Biochemist: The target is a glutaredoxin domain-containing protein from sulfur-oxidizing symbionts.

Target sequence: MNGQEEKTAKVVIYTTQQCKHCRQAKAWLKQHGVPFLDFDVGKPNKIQKKFFSIGGRSVPMFVVGEQQLTGFNPNKLKDFLSRSGLIPSPR

Starting minibinder: GEEEAEAGMSIAERLAYLRDLRRLLRRIMAIRDRERVSTDRAIARLDRRDLRRLRRRSRIRPERILRRRAGSPARLKQEILGLDVRISALEANQ

Folding the sequences together gives this model.
Amino acid sequence: MNGQEEKTAKVVIYTTQQCKHCRQAKAWLKQHGVPFLDFDVGKPNKIQKKFFSIGGRSVPMFVVGEQQLTGFNPNKLKDFLSRSGLIPSPR
Amino acid sequence: GEEEAEAGMSIAERLAYLRDLRRLLRRIMAIRDRERVSTDRAIARLDRRDLRRLRRRSRIRPERILRRRAGSPARLKQEILGLDVRISALEANQ
């Protein structure tokens, strides 16, 4: 039994340093109790390579499973997380 | 190092620095691709005025910065792509 499988609903956020919208996005996620993993893509590494390989071009970018959202807009993020099953659907 | 130099910059200063750095790295890549020379030889062909400007902005010897970031073709390409992302993020802070 793997505890990771029982906590499968995770948001990945791709960011860089000195990114105002990235900081706002993470603050929003924290305030709404949404756990996330923060991956910095400003430096060359395998994470950056992955980011570009899935179509990443700008930050912040959110990934849940196969779904992606680029840019921070609270309403769009709320809808994205609802569609991904991480927060209740508004209706 | 470079991170400490950047930490002391305003947003405008950092954007100008990153844009200058990206331009020089792109130039190195073009020289290497066209003439198939080493990174060191490509750096030696850069405009000295551009090198002096990078030095003024960073307070670090520009050849050290460029040699580190352009050490291999793969590293250079990734460095340029990462700068694209960082520059876009800073521009969006406006």
């Amino acid at each position: 039994m793997n505890g990771q499988e029982e906590k499968t609903a995770k948001v990945v956020i791709y960011t860089t340093q000195q990114c105002k919208h990235c900081r706002q996005a993470k603050a929003w996620l924290k305030q709404h109790g949404v756990p996330f993993l923060d991956f910095d893509v400003g430096k060359p590494n395998k994470i950056q390579k992955k980011f570009f390989s899935i179509g990443g071009r700008s930050v912040p970018m959110f990934v849940v499973g196969e779904q992606q959202l680029t840019g921070f807009n609270p309403n769009k993020l709320k809808d994205f997380l609802s569609r991904s099953g991480l927060i209740p659907s508004p209706r | 190092g470079e991170e400490e130099a950047e930490a002391g910059m305003s947003i405008a200063e950092r954007l100008a620095y990153l844009r200058d750095l990206r331009r020089l790295l792109r130039r190195i890549m073009a020289i290497r691709d066209r003439e198939r020379v080493s990174t060191d030889r490509a750096i030696a062909r850069l405009d000295r005025r551009d090198l002096r400007r990078l030095r003024r902005r960073s307070r670090i010897r520009p050849e050290r910065i460029l040699r580190r970031r352009a050490g291999s073709p793969a590293r250079l390409k990734q460095e340029i792509l990462g700068l694209d992302v960082r520059i876009s993020a800073l521009e969006a802070n406006q």

Structural biologist: All structures and binding outcomes here are computed, not measured.

Biochemist: The first round is A89K. Binder Ala89, in helix 6, rests against target Cys19. Is binding preserved?

Structural biologist: No, predicted binding is greatly reduced. The variant finds no reliable pose, probably because a long, charged lysine cannot fit where a methyl group sat. Ala89 stays.

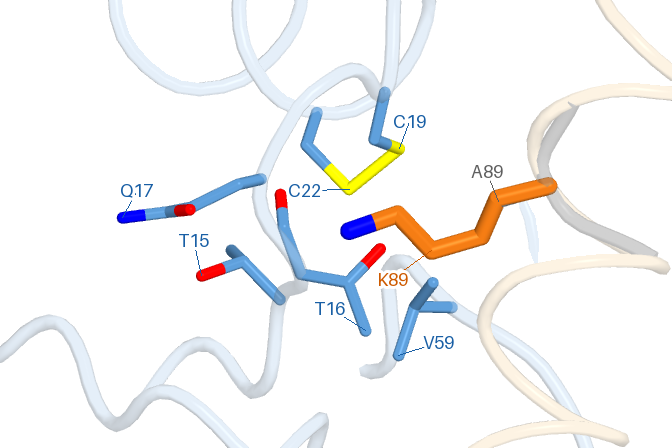
A89K overlaid on the earlier pose near target Thr16, Cys19, Cys22 and Val59, with the old side chain gray, the new one orange and target residues blue. These views use one predicted model apiece and draw its polar contacts as dashes; the text goes by what most predictions agree on, which may be fewer bonds.

Biochemist: Arg86, on the same helix, lies against target Thr16 and Gly42. Quick sanity check on R86A: gain, loss, or wash?

Structural biologist: A large predicted loss, so we keep arginine. No convincing complex emerges, which suggests alanine is too short to cover that patch.

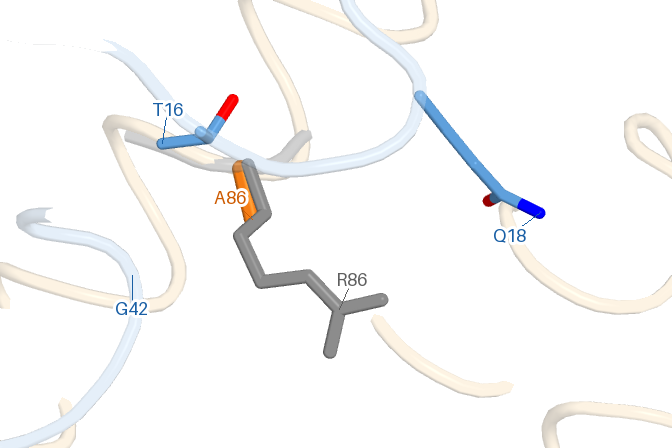
R86A beside target Thr16, Gln18 and Gly42.

Biochemist: Would E3D+A89G be considered affinity-maturing? Glu3, in helix 1, forms a salt bridge with target Lys43, and Ala89 meets Cys19.

Structural biologist: No, it sharply erodes predicted affinity and is dropped. Asp3 holds no steady contact, and Gly89 only grazes the target around Cys19. The shorter acid may not reach, and glycine gives up packing and helix stability, but I can't separate their effects.

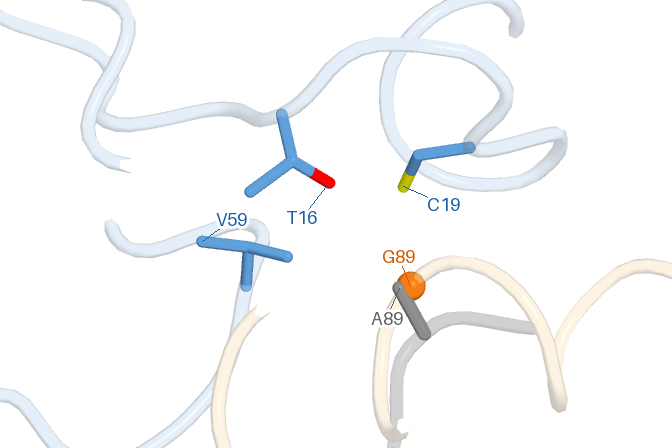
A89G near target Thr16, Cys19 and Val59.

Biochemist: Arg14, in helix 2, leans on target Gln18, and Glu79, in helix 6, on target Pro44. Would R14K+E79N be a gain or a loss?

Structural biologist: A predicted gain, making this the reference. Lys14 hydrogen-bonds to Gln18, while Asn79 still meets Pro44. Binder Arg75 leaves Pro44, but binder Gln78 picks up target Gln48 and Phe52, and binder Val85 reaches target Arg57. Helix 6 may sit better, though neither substitution can take sole credit.

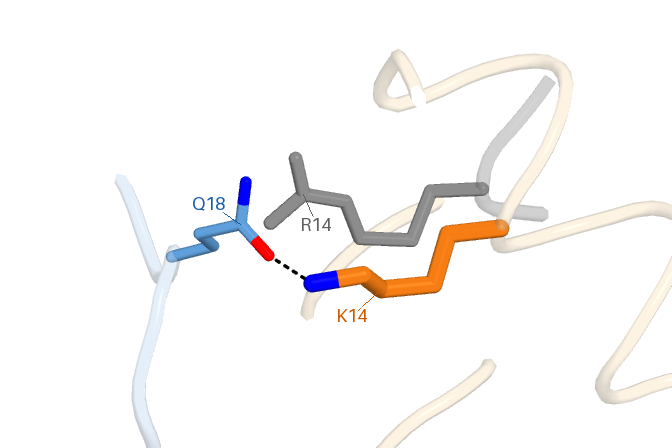
R14K beside target Gln18.

Biochemist: Ile11, in helix 2, only brushes target Gln18. Would I11Q hurt how the binder sticks?

Structural biologist: No, it's predicted to help, and we carry it forward. Gln11 settles against Gln18, whose polar amide is plausibly better matched by another amide than by a branched hydrocarbon.

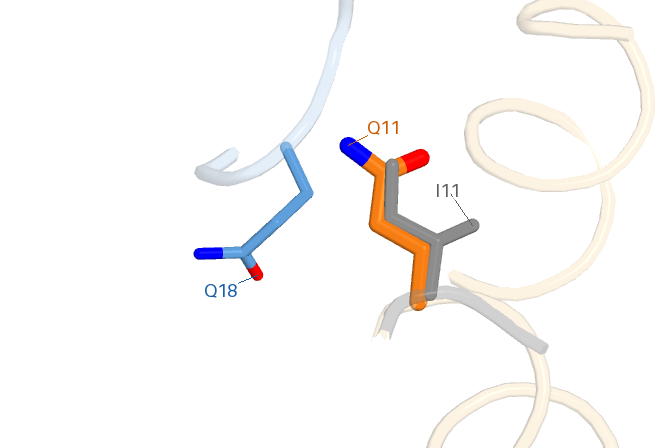
I11Q beside target Gln18.

Biochemist: Would K14Q+R59G be preferred over the reference? Lys14 hydrogen-bonds to target Gln18, and binder Arg59 sits in a loop without lasting target contact.

Structural biologist: Yes, it's modelled to bind better and becomes the reference. Gln14 hardly reaches Gln18, but Gln11 now supplies the hydrogen bond. Gly59 remains off the interface. The handover might help, or glycine might ease the loop; the pair leaves that open.

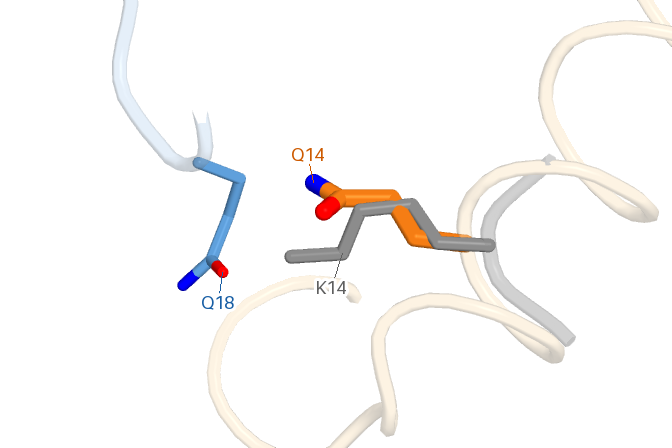
K14Q beside target Gln18.

Biochemist: Is binding preserved with Q11S+L81F? Gln11 has that bond to Gln18, and Leu81, in helix 6, sits against target Phe52.

Structural biologist: No, predicted binding falls steeply, so both are discarded. Ser11 loses hold of the target. Phe81 touches target Gln48, Phe51 and Phe52, but binder Gln78 and Val85 both leave Phe52. Serine may be too short, and the ring may displace its neighbors; either could be responsible.

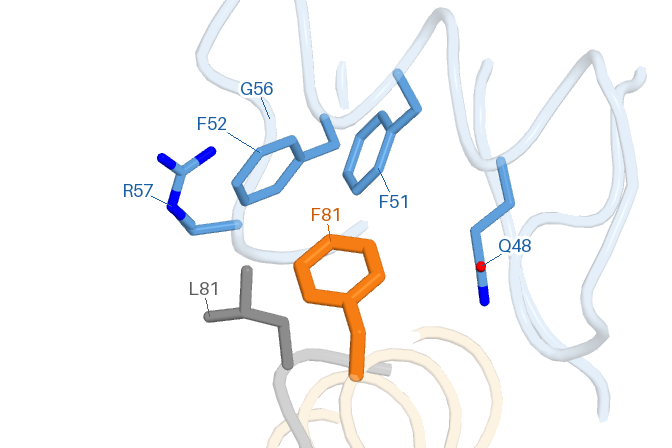
L81F among target Gln48, Phe51, Phe52 and Arg57.

Biochemist: Binder Gln78 hydrogen-bonds to target Gln48 and lies against Phe52. Q78L: gain, loss, or wash?

Structural biologist: A predicted loss, and glutamine stays. Leu78 contacts target Lys49 and Phe52 but cannot hydrogen-bond through its side chain. Hydrophobic contact apparently doesn't repay the missing bond to Gln48.

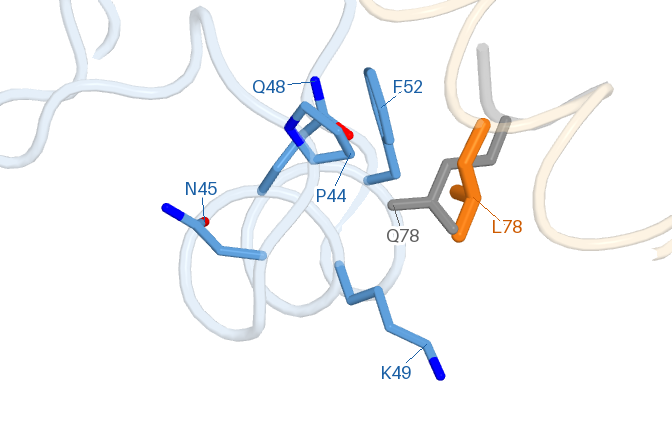
Q78L near target Gln48, Lys49 and Phe52.

Biochemist: Would Q14S mature affinity? Binder Gln14 only skims target Gln18.

Structural biologist: No, predicted affinity stays about flat, and the reference stands. Ser14 and the backbone of binder Met9 hydrogen-bond to Gln18, while Gln11 loses its bond. It looks like an exchange of partners with little net benefit.

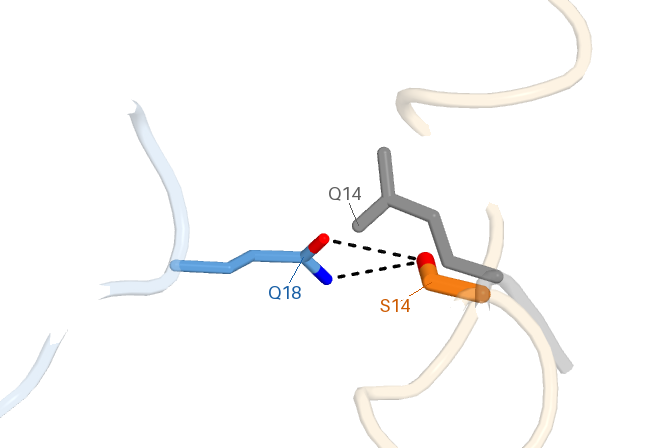
Q14S beside target Gln18.

Biochemist: Would A89M be a gain or a loss? The binder's alanine still sits against target Cys19.

Structural biologist: A heavy loss in the predictions, with no dependable pose, so it's rejected. Methionine is uncharged yet fares like lysine, which points to size as the problem.

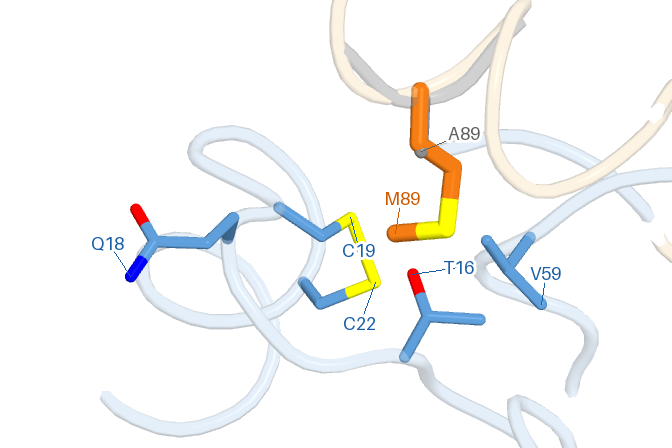
A89M overlaid on the earlier pose near target Cys19, Cys22 and Val59.

Biochemist: In the reference, binder Arg86 contacts target Gly42. Would R86Q hurt?

Structural biologist: Yes, it's predicted to hurt, and Arg86 remains. Gln86 still reaches Gly42, but binder Asn93 loses a backbone hydrogen bond to target Lys20. Taken with the alanine result, arginine's length or charge may help position the helix.

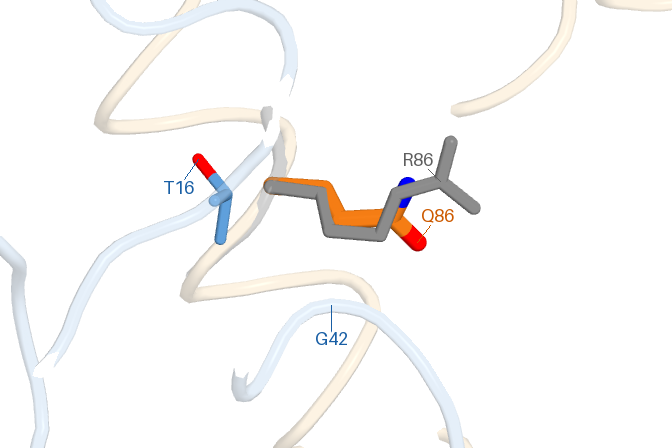
R86Q beside target Thr16 and Gly42.

Biochemist: Would A89T, again at the contact with target Cys19, be preferred over the reference?

Structural biologist: No, the reference is predicted to bind far better and is kept. Thr89 touches target Val59 and hydrogen-bonds to its backbone. However, the binder loses Gln11's bond to Gln18, Arg86's contact with Gly42 and Asn93's packing against Lys20. Even a small branched side chain seems to shift the binder.

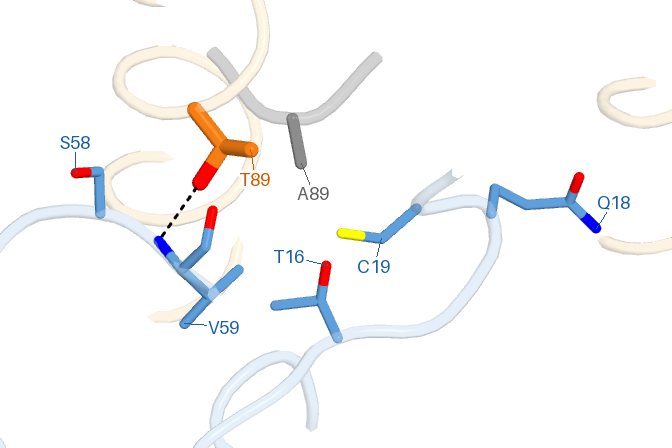
A89T near target Cys19, Ser58 and Val59.

Biochemist: Is binding preserved with Q11Y+V85D? Gln11 bonds to target Gln18, and Val85, in helix 6, nestles against target Phe52, Arg57 and Val59.

Structural biologist: No, computed binding drops drastically, and neither is adopted. There's no trustworthy pose to inspect. Burying an acid against Phe52 and Val59 would be costly, but the bulky tyrosine could also be at fault.

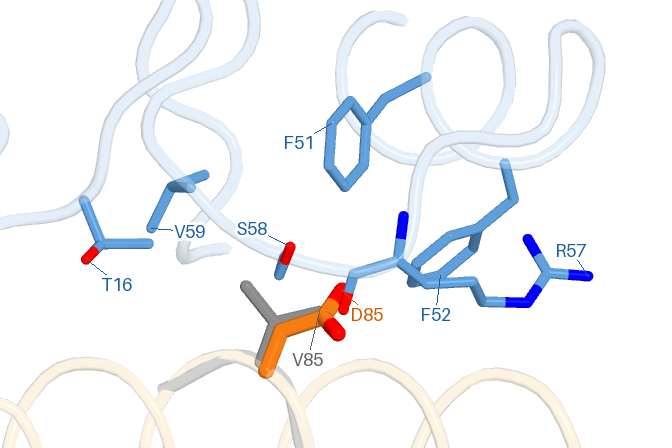
V85D overlaid on the earlier pose near target Phe52, Arg57 and Val59.

Biochemist: Ala92, near the end of helix 6, just grazes target His21. A92R: gain, loss, or wash?

Structural biologist: A predicted wash, so alanine stays. Arg92 brushes target Lys20, His21, Ser58 and Val59 without engaging any firmly. This position probably lies at the rim, with room for a long side chain but little reward.

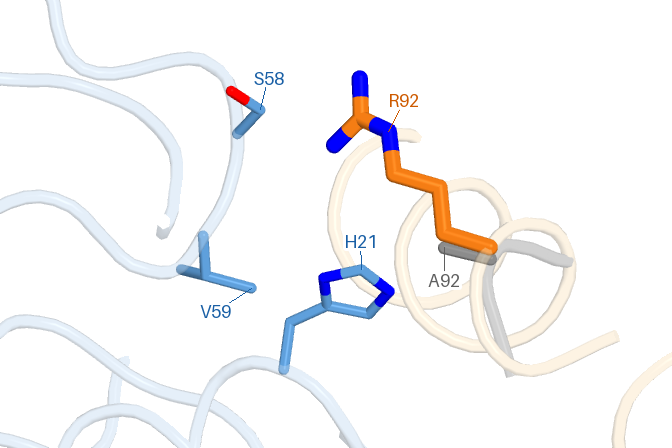
A92R near target His21, Ser58 and Val59.

Biochemist: Would Q11I+T39V mature affinity? Gln11 bonds to target Gln18, while Thr39, in helix 3, has no stable target contact.

Structural biologist: No, it erodes predicted affinity and is set aside. Ile11 scarcely meets Gln18, Val39 stays off the interface, and binder Asn93 loses a backbone bond to Lys20. That fits the earlier benefit of I11Q alone, although T39V may contribute.

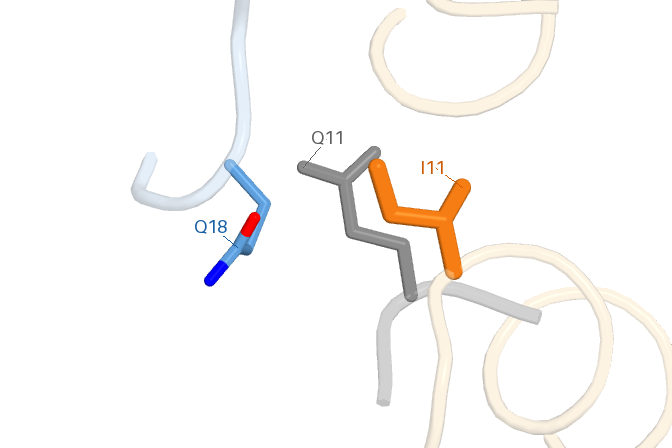
Q11I beside target Gln18.

Biochemist: Would V85I+N93A be a gain or a loss? Val85 contacts target Phe52, Arg57 and Val59. Binder Asn93 lies against target Lys20 and hydrogen-bonds to the backbone there and at Gln18.

Structural biologist: A large predicted loss, leaving the reference unchanged. Ile85 keeps Phe52 and Val59, leaves Arg57, and adds target Thr16, Val41 and Phe51. Ala93 still touches Lys20, but without the hydrogen bonds. Binder Gln78 also leaves Phe52, and Gln14 replaces Gln11 in bonding to Gln18. Lost anchoring, crowding by isoleucine, or both could explain it.

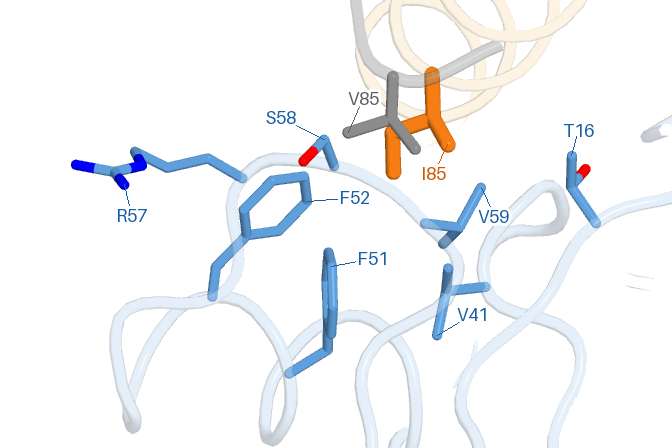
V85I among target Thr16, Val41, Phe51, Phe52 and Val59.

Biochemist: Which design comes out best overall?

Structural biologist: The one from round six, carrying I11Q, R14Q, R59G and E79N relative to the start. It's predicted to bind far better than the starting design, with a confidently modelled interface.

Final sequence: GEEEAEAGMSQAEQLAYLRDLRRLLRRIMAIRDRERVSTDRAIARLDRRDLRRLRRRSGIRPERILRRRAGSPARLKQNILGLDVRISALEANQ

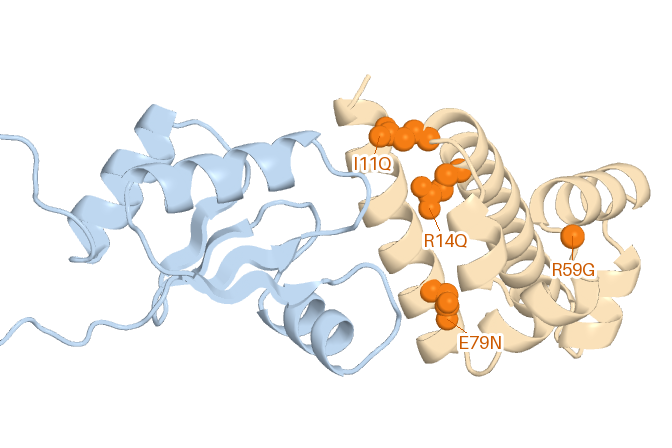
The final complex, with the target pale blue, the binder pale orange and side chains that differ from the start as orange spheres.

Biochemist: So what does this target want from a binder?

Structural biologist: The predictions favor a closely fitted helix 6, supported by polar contact from helix 2. Binder position 89 suits alanine against target Cys19, since every larger residue tried fares much worse. Position 86 favors arginine by target Gly42 over alanine or glutamine. Glutamine is preferred at 78 and 11, where it can both pack and hydrogen-bond, reaching target Gln48 and Gln18 respectively.

The modelled interface also uses the medium-sized hydrophobic Leu81 and Val85 against target Phe52, Leu90 against Gln18, and Asn93 against the backbone at Gln18 and Lys20. Evidence there is weaker, since 81, 85 and 93 change only in pairs and 90 is untested. Positions 14 and 92 look more tolerant.

The predictions argue against bulk at 89, shortening 86 and trading the bonding glutamines for hydrocarbons. More tentatively, they disfavor enlarging 81 or 85, putting an acid at 85 and removing the amide at 93. Extra contacts at one position are no sign of improvement when established ones are lost elsewhere.